The target, a bacterial YhcH/YjgK/YiaL family protein: MILDDLSNASLYHGLHPSLKEAFDFLEQADLKGLAPGRHAICGERVFAGVDEYQTKKPEAGFWEAHRKHVDVQVVLLGQEWIGVGRVSDMQASPYDAEKDLLKLEGHGDRILMRPGLFAVFFPQDAHMPGLAVDQPEPVKKMVIKIRWDAQDGA

The starting design, a 69-residue minibinder: QKYFSEEEIKSYFREFYGPDSPYADSNFERLMKEVKKREGGLVSSDNLLEAAKEVFPSQAYRFYDFVMQ

Here is the predicted structure of the unmutated complex.
């Protein structure tokens, strides 16, 4: 897992080729002006989803992980807690390959996400996003999905 | 395999986002615009999911699961 300021995104350019397009986008895009919906960055391999929603009480959250994609999560407006932990410390349900979704049960820590920060969740990183800080409130969030193996259809 | 009327989808949206959410009406309009590009008449569950992935990618599966439960 990575948690850092957007101003430090360039420190991670050399980490992995599949992350470069995402970090270039983070540095170059007008984040204030992103419209809700899907934005292609590199075909279907790297794309951003921009959503507007209400945060939910922690009781409505569930732990998740992804095997086929890495998440880069950036809150553009508002704030949320994201639960964080390790998949290896949790009990997993059967993997849903169509959704690229591993649901988990367990315990973890939490991070406060607000404008100016980014978080990266790799396949070993469990997360529980969208949690209300105090009470349910509006948020605008971008999630960049990066195909982890960088191969089409596999 | 399931089919929905536009009115049924609107009801699910209002329940999913809550009646006081500032985003419910705008997200519903954007979803229906995308659905109508894909097919007319009743909305299939497959079309609903694919349209949702385009319109609100992070919430698409959560909304779909809510509708399909």
């Amino acid at each position: 897992m990575i948690l850092d300021d957007l101003s430090n995104a360039s420190l991670y350019h050399g980490l992995h080729p599949s992350l470069k397009e995402a970090f270039d986008f983070l540095e170059q895009a007008d984040l204030k002006g992103l419209a809700p919906g899907r934005h292609a960055i590199c075909g279907e391999r790297v794309f951003a989803g921009v959503d507007e929603y209400q945060t939910k009480k922690p009781e409505a959250g569930f732990w998740e992980a992804h095997r086929k994609h890495v998440d880069v999560q950036v809150v553009l407006l508002g704030q949320e807690w994201i639960g964080v932990g390790r998949v290896s410390d949790m009990q997993a349900s059967p993997y849903d390959a169509e959704k690229d979704l591993l649901k988990l049960e367990g315990h973890g820590d939490r991070i406060l996400m607000r404008p100016g920060l980014f978080a990266v969740f790799f396949p070993q990183d469990a997360h529980m996003p969208g949690l209300a800080v105090d009470q349910p409130e509006p948020v605008k969030k971008m999630v960049i999905k990066i195909r982890w193996d960088a191969q089409d259809g596999a | 395999q399931k089919y929905f009327s536009e009115e049924e989808i609107k009801s699910y949206f209002r329940e999913f986002y809550g009646p006081d959410s500032p985003y419910a009406d705008s997200n519903f309009e954007r979803l229906m615009k995308e659905v109508k590009k894909r097919e007319g008449g009743l909305v299939s569950s497959d079309n609903l999911l694919e349209a949702a992935k385009e319109v609100f990618p992070s919430q698409a599966y959560r909304f779909y699961d809510f509708v399909m439960q």

The site is a patch of target strands, including Arg38 and Gly49 through Gln54, bordered by loops that carry Pro36, Gly37, Phe62, Glu64 and Lys99. The binder meets it with residues from four helices. All structures and binding effects here are model predictions, and experiments might show otherwise. Each round makes one mutation in the template, meaning the best design so far, and is judged against it.

Q: What does D65E, in the binder's fourth helix, do?

A: It ranks about the same, and the template stays as it is. Asp65 forms a salt bridge with target Lys99, while glutamate, one carbon longer, pairs with target Lys103. Nearby contacts shift too: binder Tyr64 now rests against Lys99, and binder Tyr61 loses its hydrogen bond to the backbone of target Glu98. With a lysine available to either acid, the trade appears even.

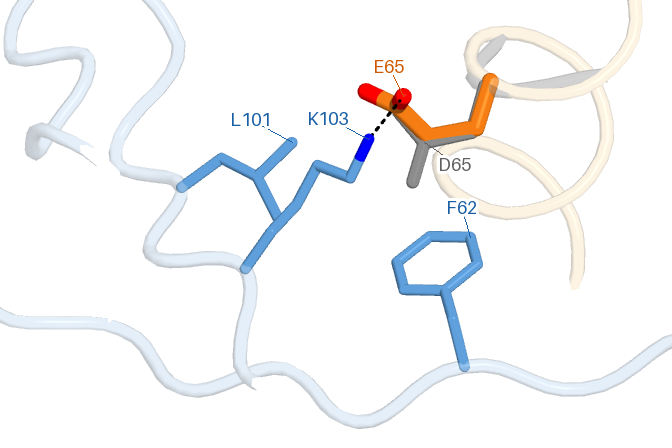
D65E beside target Phe62, Leu101 and Lys103, with the old binder laid onto the new pose and, as in all close-ups, the old side chain gray, the new one orange and target residues blue. Each close-up shows one of several predicted models, with close polar atoms joined by dashes; some don't hold up in repeat predictions, and the text doesn't count them.

Q: What happens when R30E reverses a charge in the second helix?

A: The mutation is expected to reduce affinity. Arg30 lies against target Pro36 and donates a hydrogen bond to its backbone, whereas the glutamate variant cannot be placed on the target reliably. A carboxylate cannot donate that bond, and its negative charge may be unwelcome near a backbone oxygen.

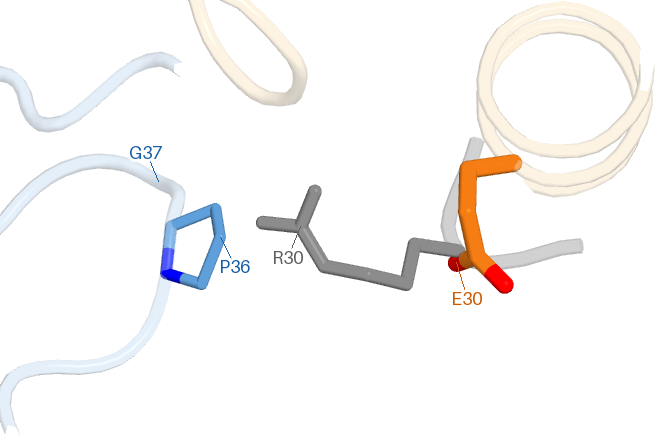
R30E, shown with target Pro36 and Gly37.

Q: How does N27D, in the same helix, fare?

A: It ranks worse. Asn27 hydrogen-bonds to the backbone of target Glu52, and with aspartate the binding arrangement becomes uncertain. The two side chains are almost the same shape, so chemistry is the likely cause: aspartate lacks the amide's hydrogen-bond donor and would bring negative charge toward the target's Asp51 and Glu52.

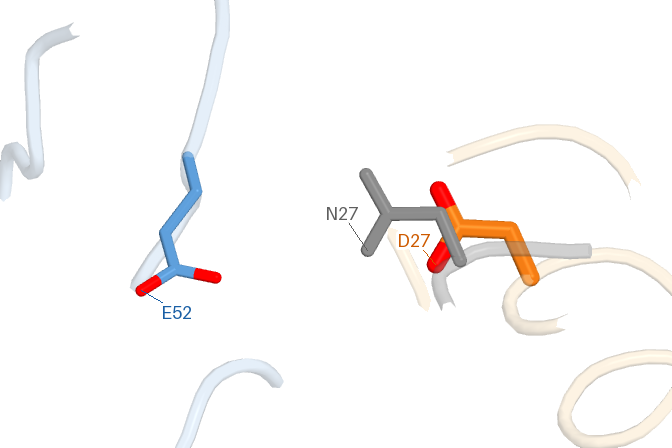
N27D next to target Glu52.

Q: What if position 30 becomes a neutral amide, with R30N?

A: Predicted binding is essentially unchanged, so the template keeps arginine. The shorter Asn30 gives up both the packing and the hydrogen bond at target Pro36 and finds no lasting partner. Those contacts therefore seem dispensable, which suggests that glutamate's trouble comes from what it introduces.

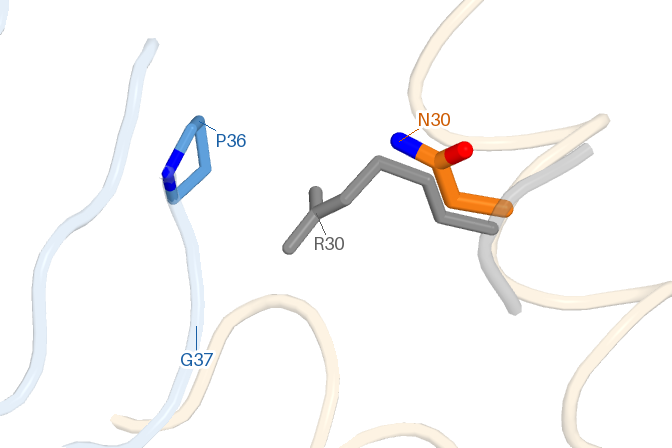
R30N near target Pro36 and Gly37.

Q: What comes of F56M, in the loop before the fourth helix?

A: This variant is a better predicted binder and becomes the template. Phenylalanine and methionine both only graze target Asp51, so direct contact does not explain the gain. Next door, binder Pro57 trades contact with target Arg38 for Asp51, and binder Arg62 comes near the like-charged target Lys56. A flexible methionine may let the fourth helix settle differently.

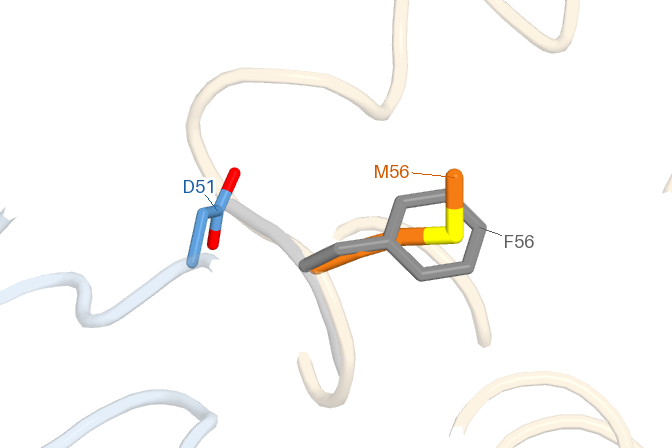
F56M alongside target Asp51.

Q: And P57D, at the start of the fourth helix?

A: It ranks far worse. Pro57 sits against target Gly37, Gly49 and Asp51, and the aspartate variant has no dependable docked position. Glycines have no side chain, so they leave a stretch of exposed backbone on which a compact ring can rest. An aspartate there would probably be partly shielded from water and repelled by Asp51.

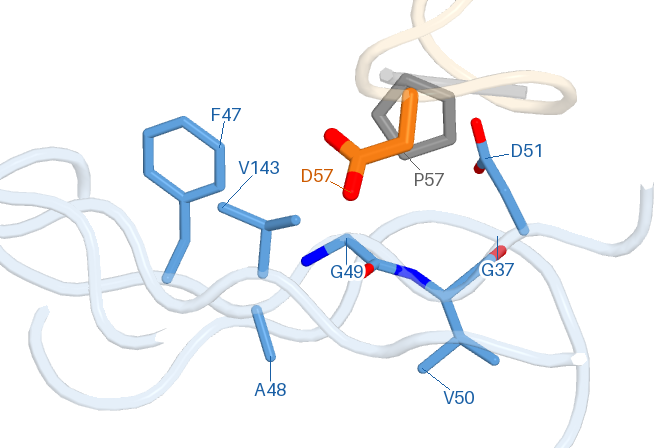
P57D, with the variant laid onto the earlier design's pose, among target residues including Gly37, Gly49, Asp51 and Val143.

Q: What is the effect of N47D, in the third helix?

A: It is expected to enhance affinity, and it joins F56M in the template. Neither Asn47 nor Asp47 stays in touch with the target, so the contacts offer no explanation. An effect on the binder's own helix or overall charge is possible.

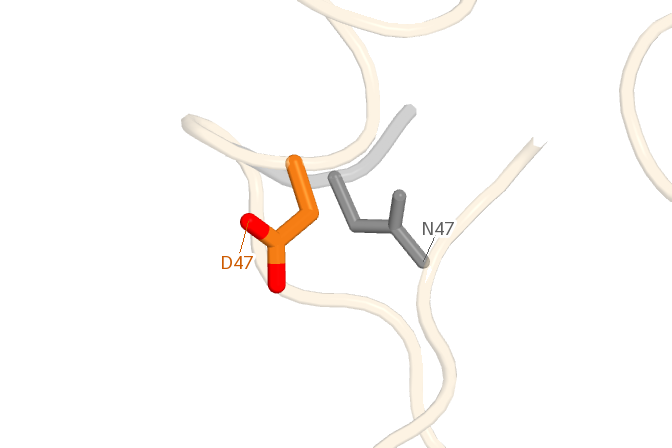
N47D, with no target residue close enough to be drawn.

Q: How does Y61M, in the fourth helix, turn out?

A: The result is a poorer predicted binder. Tyr61 lies along target Lys99 and hydrogen-bonds to the backbone of Glu98. Methionine still touches Lys99 and adds target Leu101, but the hydrogen bond goes, as does binder Asp65's salt bridge to Lys99. New contacts elsewhere, with target Gln54 and Lys56, do not compensate. Since D65E loses the same hydrogen bond at no net cost, the ring and the arrangement around Lys99 may matter more than the hydroxyl.

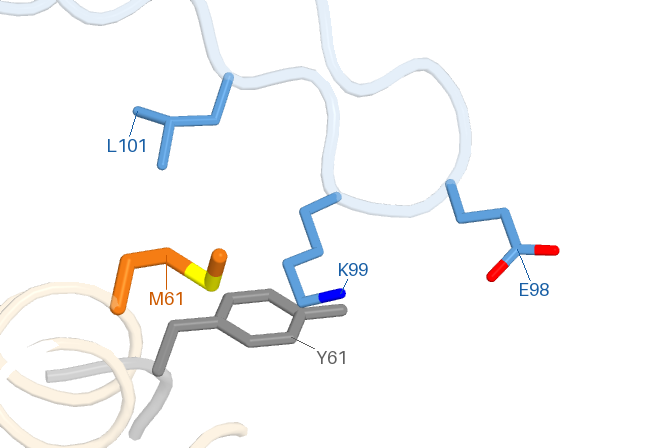
Y61M with target Glu98, Lys99 and Leu101.

Q: What does an aromatic ring do at position 30, as in R30F?

A: The design ranks worse. Phe30 keeps arginine's contact with target Pro36 but lacks the hydrogen bond. Elsewhere, binder Pro22 and Gln59 gain contacts, while Tyr61 loses its bond to target Glu98. Asparagine does without the Pro36 bond harmlessly, so a more plausible reading is that this position prefers a polar side chain with no negative charge.

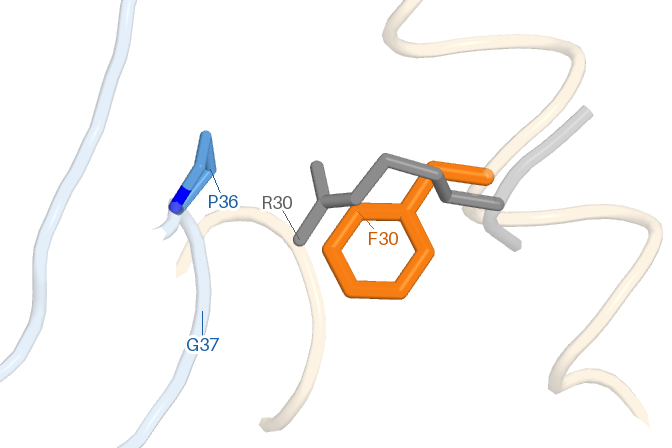
R30F beside target Pro36 and Gly37.

Q: What about R62W, in the fourth helix?

A: It is expected to be a weaker binder. The binder's Arg62 leans on the target's Phe62 and forms a salt bridge with Glu64, though it also sits near the positive Lys56. Tryptophan keeps the Phe62 contact and reaches target Leu101 and Lys103, but the salt bridge disappears, along with binder Tyr61's bond to target Glu98. The bulky ring may disturb its neighbors more than its added packing is worth.

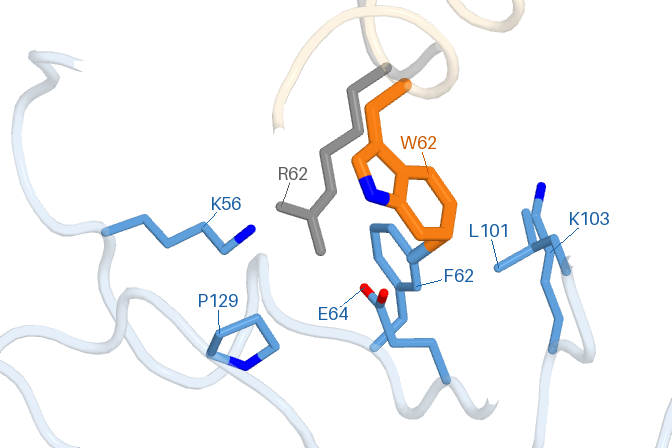
R62W amid target Lys56, Phe62, Glu64, Leu101 and Lys103.

Q: How does the nonpolar mutation P57L compare with the template?

A: It is a far poorer predicted binder. Proline's fit against target Gly37, Gly49 and Asp51 gives way to a complex whose arrangement is in doubt. Leucine is uncharged, so charge alone cannot explain this position's sensitivity. It may be too large for the space, and it lacks proline's restraint on the backbone.

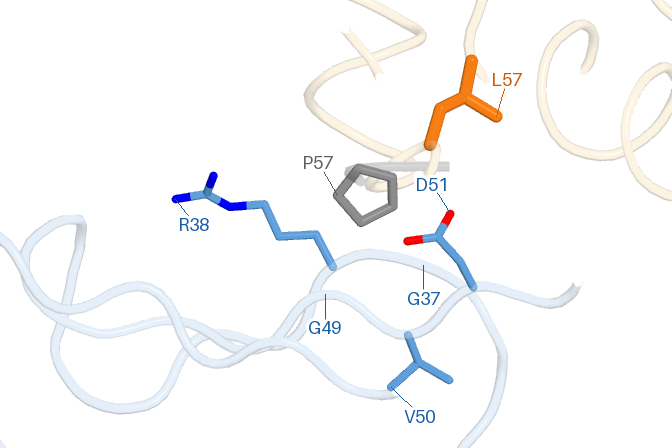
P57L, with the variant laid onto the earlier design's pose, near target Gly37, Arg38, Gly49 and Asp51.

Q: Where does R62M leave the design?

A: It ranks roughly level with the template, which retains arginine. Met62 holds on to target Phe62 and sheds both the attraction to Glu64 and the closeness to Lys56, changes that may offset each other. Binder Asn27 also regains its bond to the backbone of target Glu52. The salt bridge thus looks optional, and tryptophan's penalty more likely reflects its shape or size.

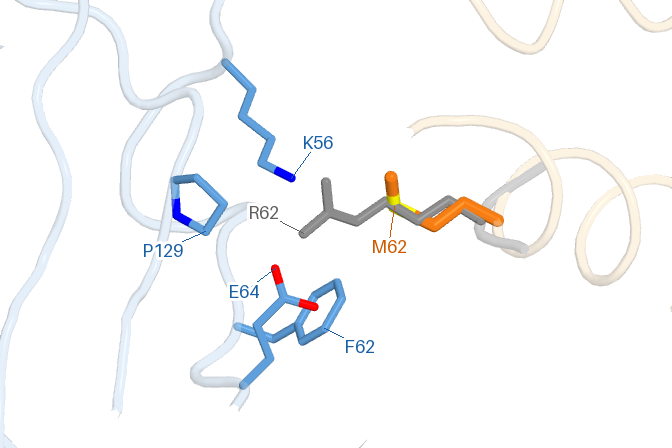
R62M with target Lys56, Phe62, Glu64 and Pro129.

Q: What follows from Y23W, in the second helix?

A: Affinity is expected to fall. Tryptophan touches the same target residues as tyrosine, namely Glu52, Tyr53 and Pro138, so the contacts do not reveal why. The larger ring gains no new partner and may simply be harder to accommodate.

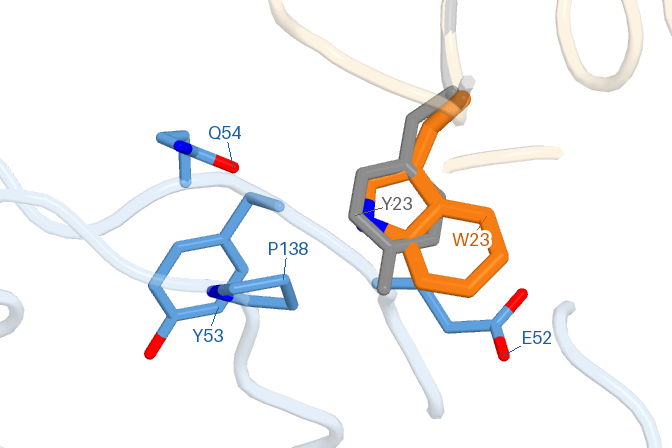
Y23W beside target Glu52, Tyr53, Gln54 and Pro138.

Q: What happens with an aromatic residue at position 57, in P57Y?

A: The variant is expected to be a much weaker binder. Where proline nestles against target Gly37, Gly49 and Asp51, tyrosine yields no trustworthy placement. Aromatic rings can lie flat over glycines, but this interface apparently lacks the room or geometry for it.

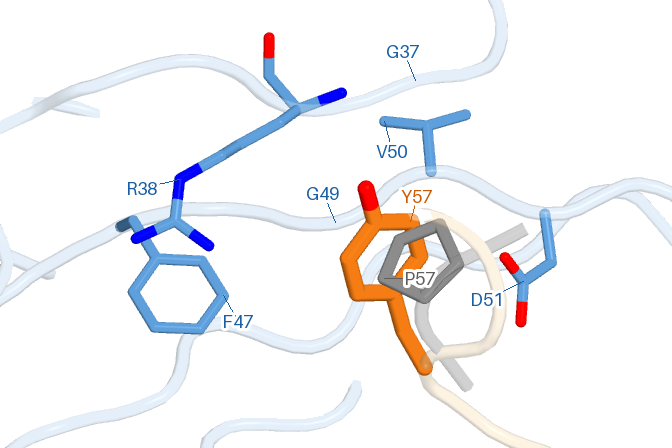
P57Y near target Gly37, Arg38, Phe47, Gly49 and Asp51.

Q: And with a small residue there, in P57A?

A: This too ranks far worse. Alanine keeps the contact with target Gly49 but loses Gly37 and Asp51. Excess bulk cannot be the cause here. Taken together, the substitutions suggest that proline offers both a matching shape and a rigid start to the helix, just before binder Ser58, which hydrogen-bonds to Asp51.

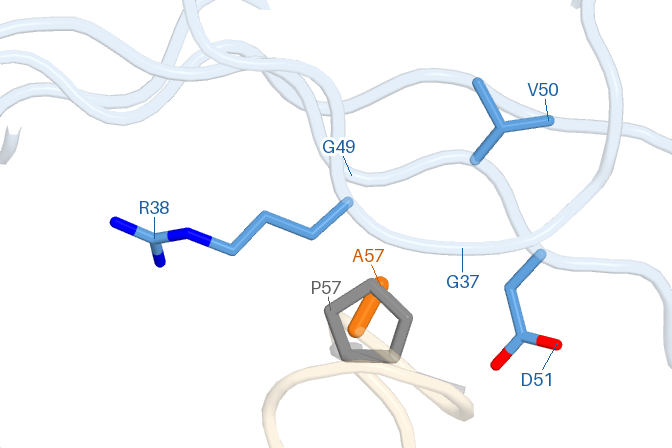
P57A with target Gly37, Arg38, Gly49 and Asp51.

Q: What does Y23V, a smaller, branched side chain in the second helix, do?

A: It is expected to be a stronger binder and becomes the template. Tyr23 spans target Glu52, Tyr53 and Pro138, while valine touches only Tyr53. Meanwhile, binder Asn27 recovers its hydrogen bond to the Glu52 backbone, and binder Ser58 gains packing against target Asp51. Less bulk may let the binder seat better along this strand, a reading that also fits the result with tryptophan.

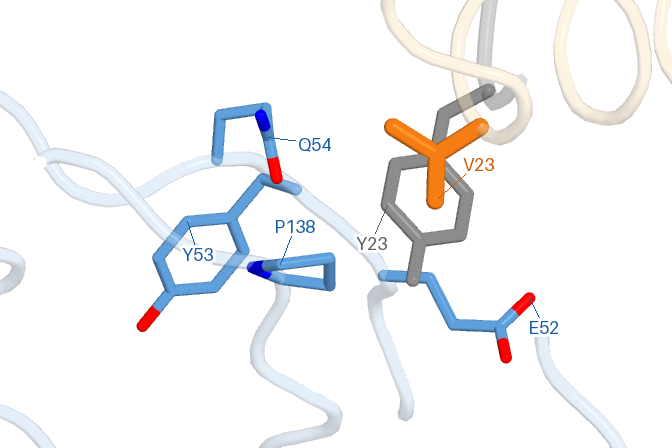
Y23V beside target Glu52, Tyr53, Gln54 and Pro138.

Q: Which design is best overall?

A: It carries Y23V, N47D and F56M, ranks far better than the start, and has a confidently predicted interface.

Its sequence: QKYFSEEEIKSYFREFYGPDSPVADSNFERLMKEVKKREGGLVSSDDLLEAAKEVMPSQAYRFYDFVMQ

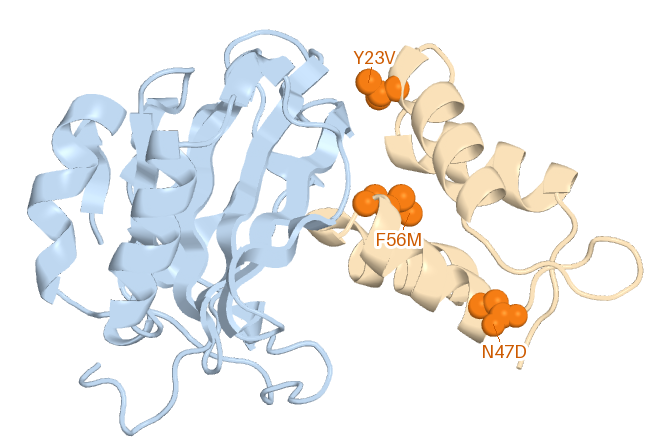
The whole final complex, with the target pale blue, the binder pale orange and the side chains changed by Y23V, N47D and F56M as orange spheres.

Q: What does this target want from a binder?

A: Above all, the predictions favor proline at binder position 57, resting on target Gly37, Arg38 and Gly49. Around it, hydrogen bonds tie the binder to the target's strands: Asn27 to the Glu52 backbone, Ser58 to Asp51, and the Glu54 backbone to that of Arg38. Of these, only position 27 is tested, and it prefers the amide to the acid.

They also favor a compact nonpolar residue such as valine at 23, against target Tyr53, and tyrosine at 61, against target Lys99. Methionine at 56 and aspartate at 47 help despite little or no direct contact. There is some freedom elsewhere: arginine or methionine at 62 against target Phe62, either acid at 65 for a nearby target lysine, and arginine or asparagine at 30.

The changes to avoid, by these predictions, are replacing Pro57, placing acids at 27 or 30, putting tryptophan at 23 or 62 or phenylalanine at 30, and trading Tyr61 for methionine. On this surface, a side chain's fit appears to count for more than how much of the target it touches.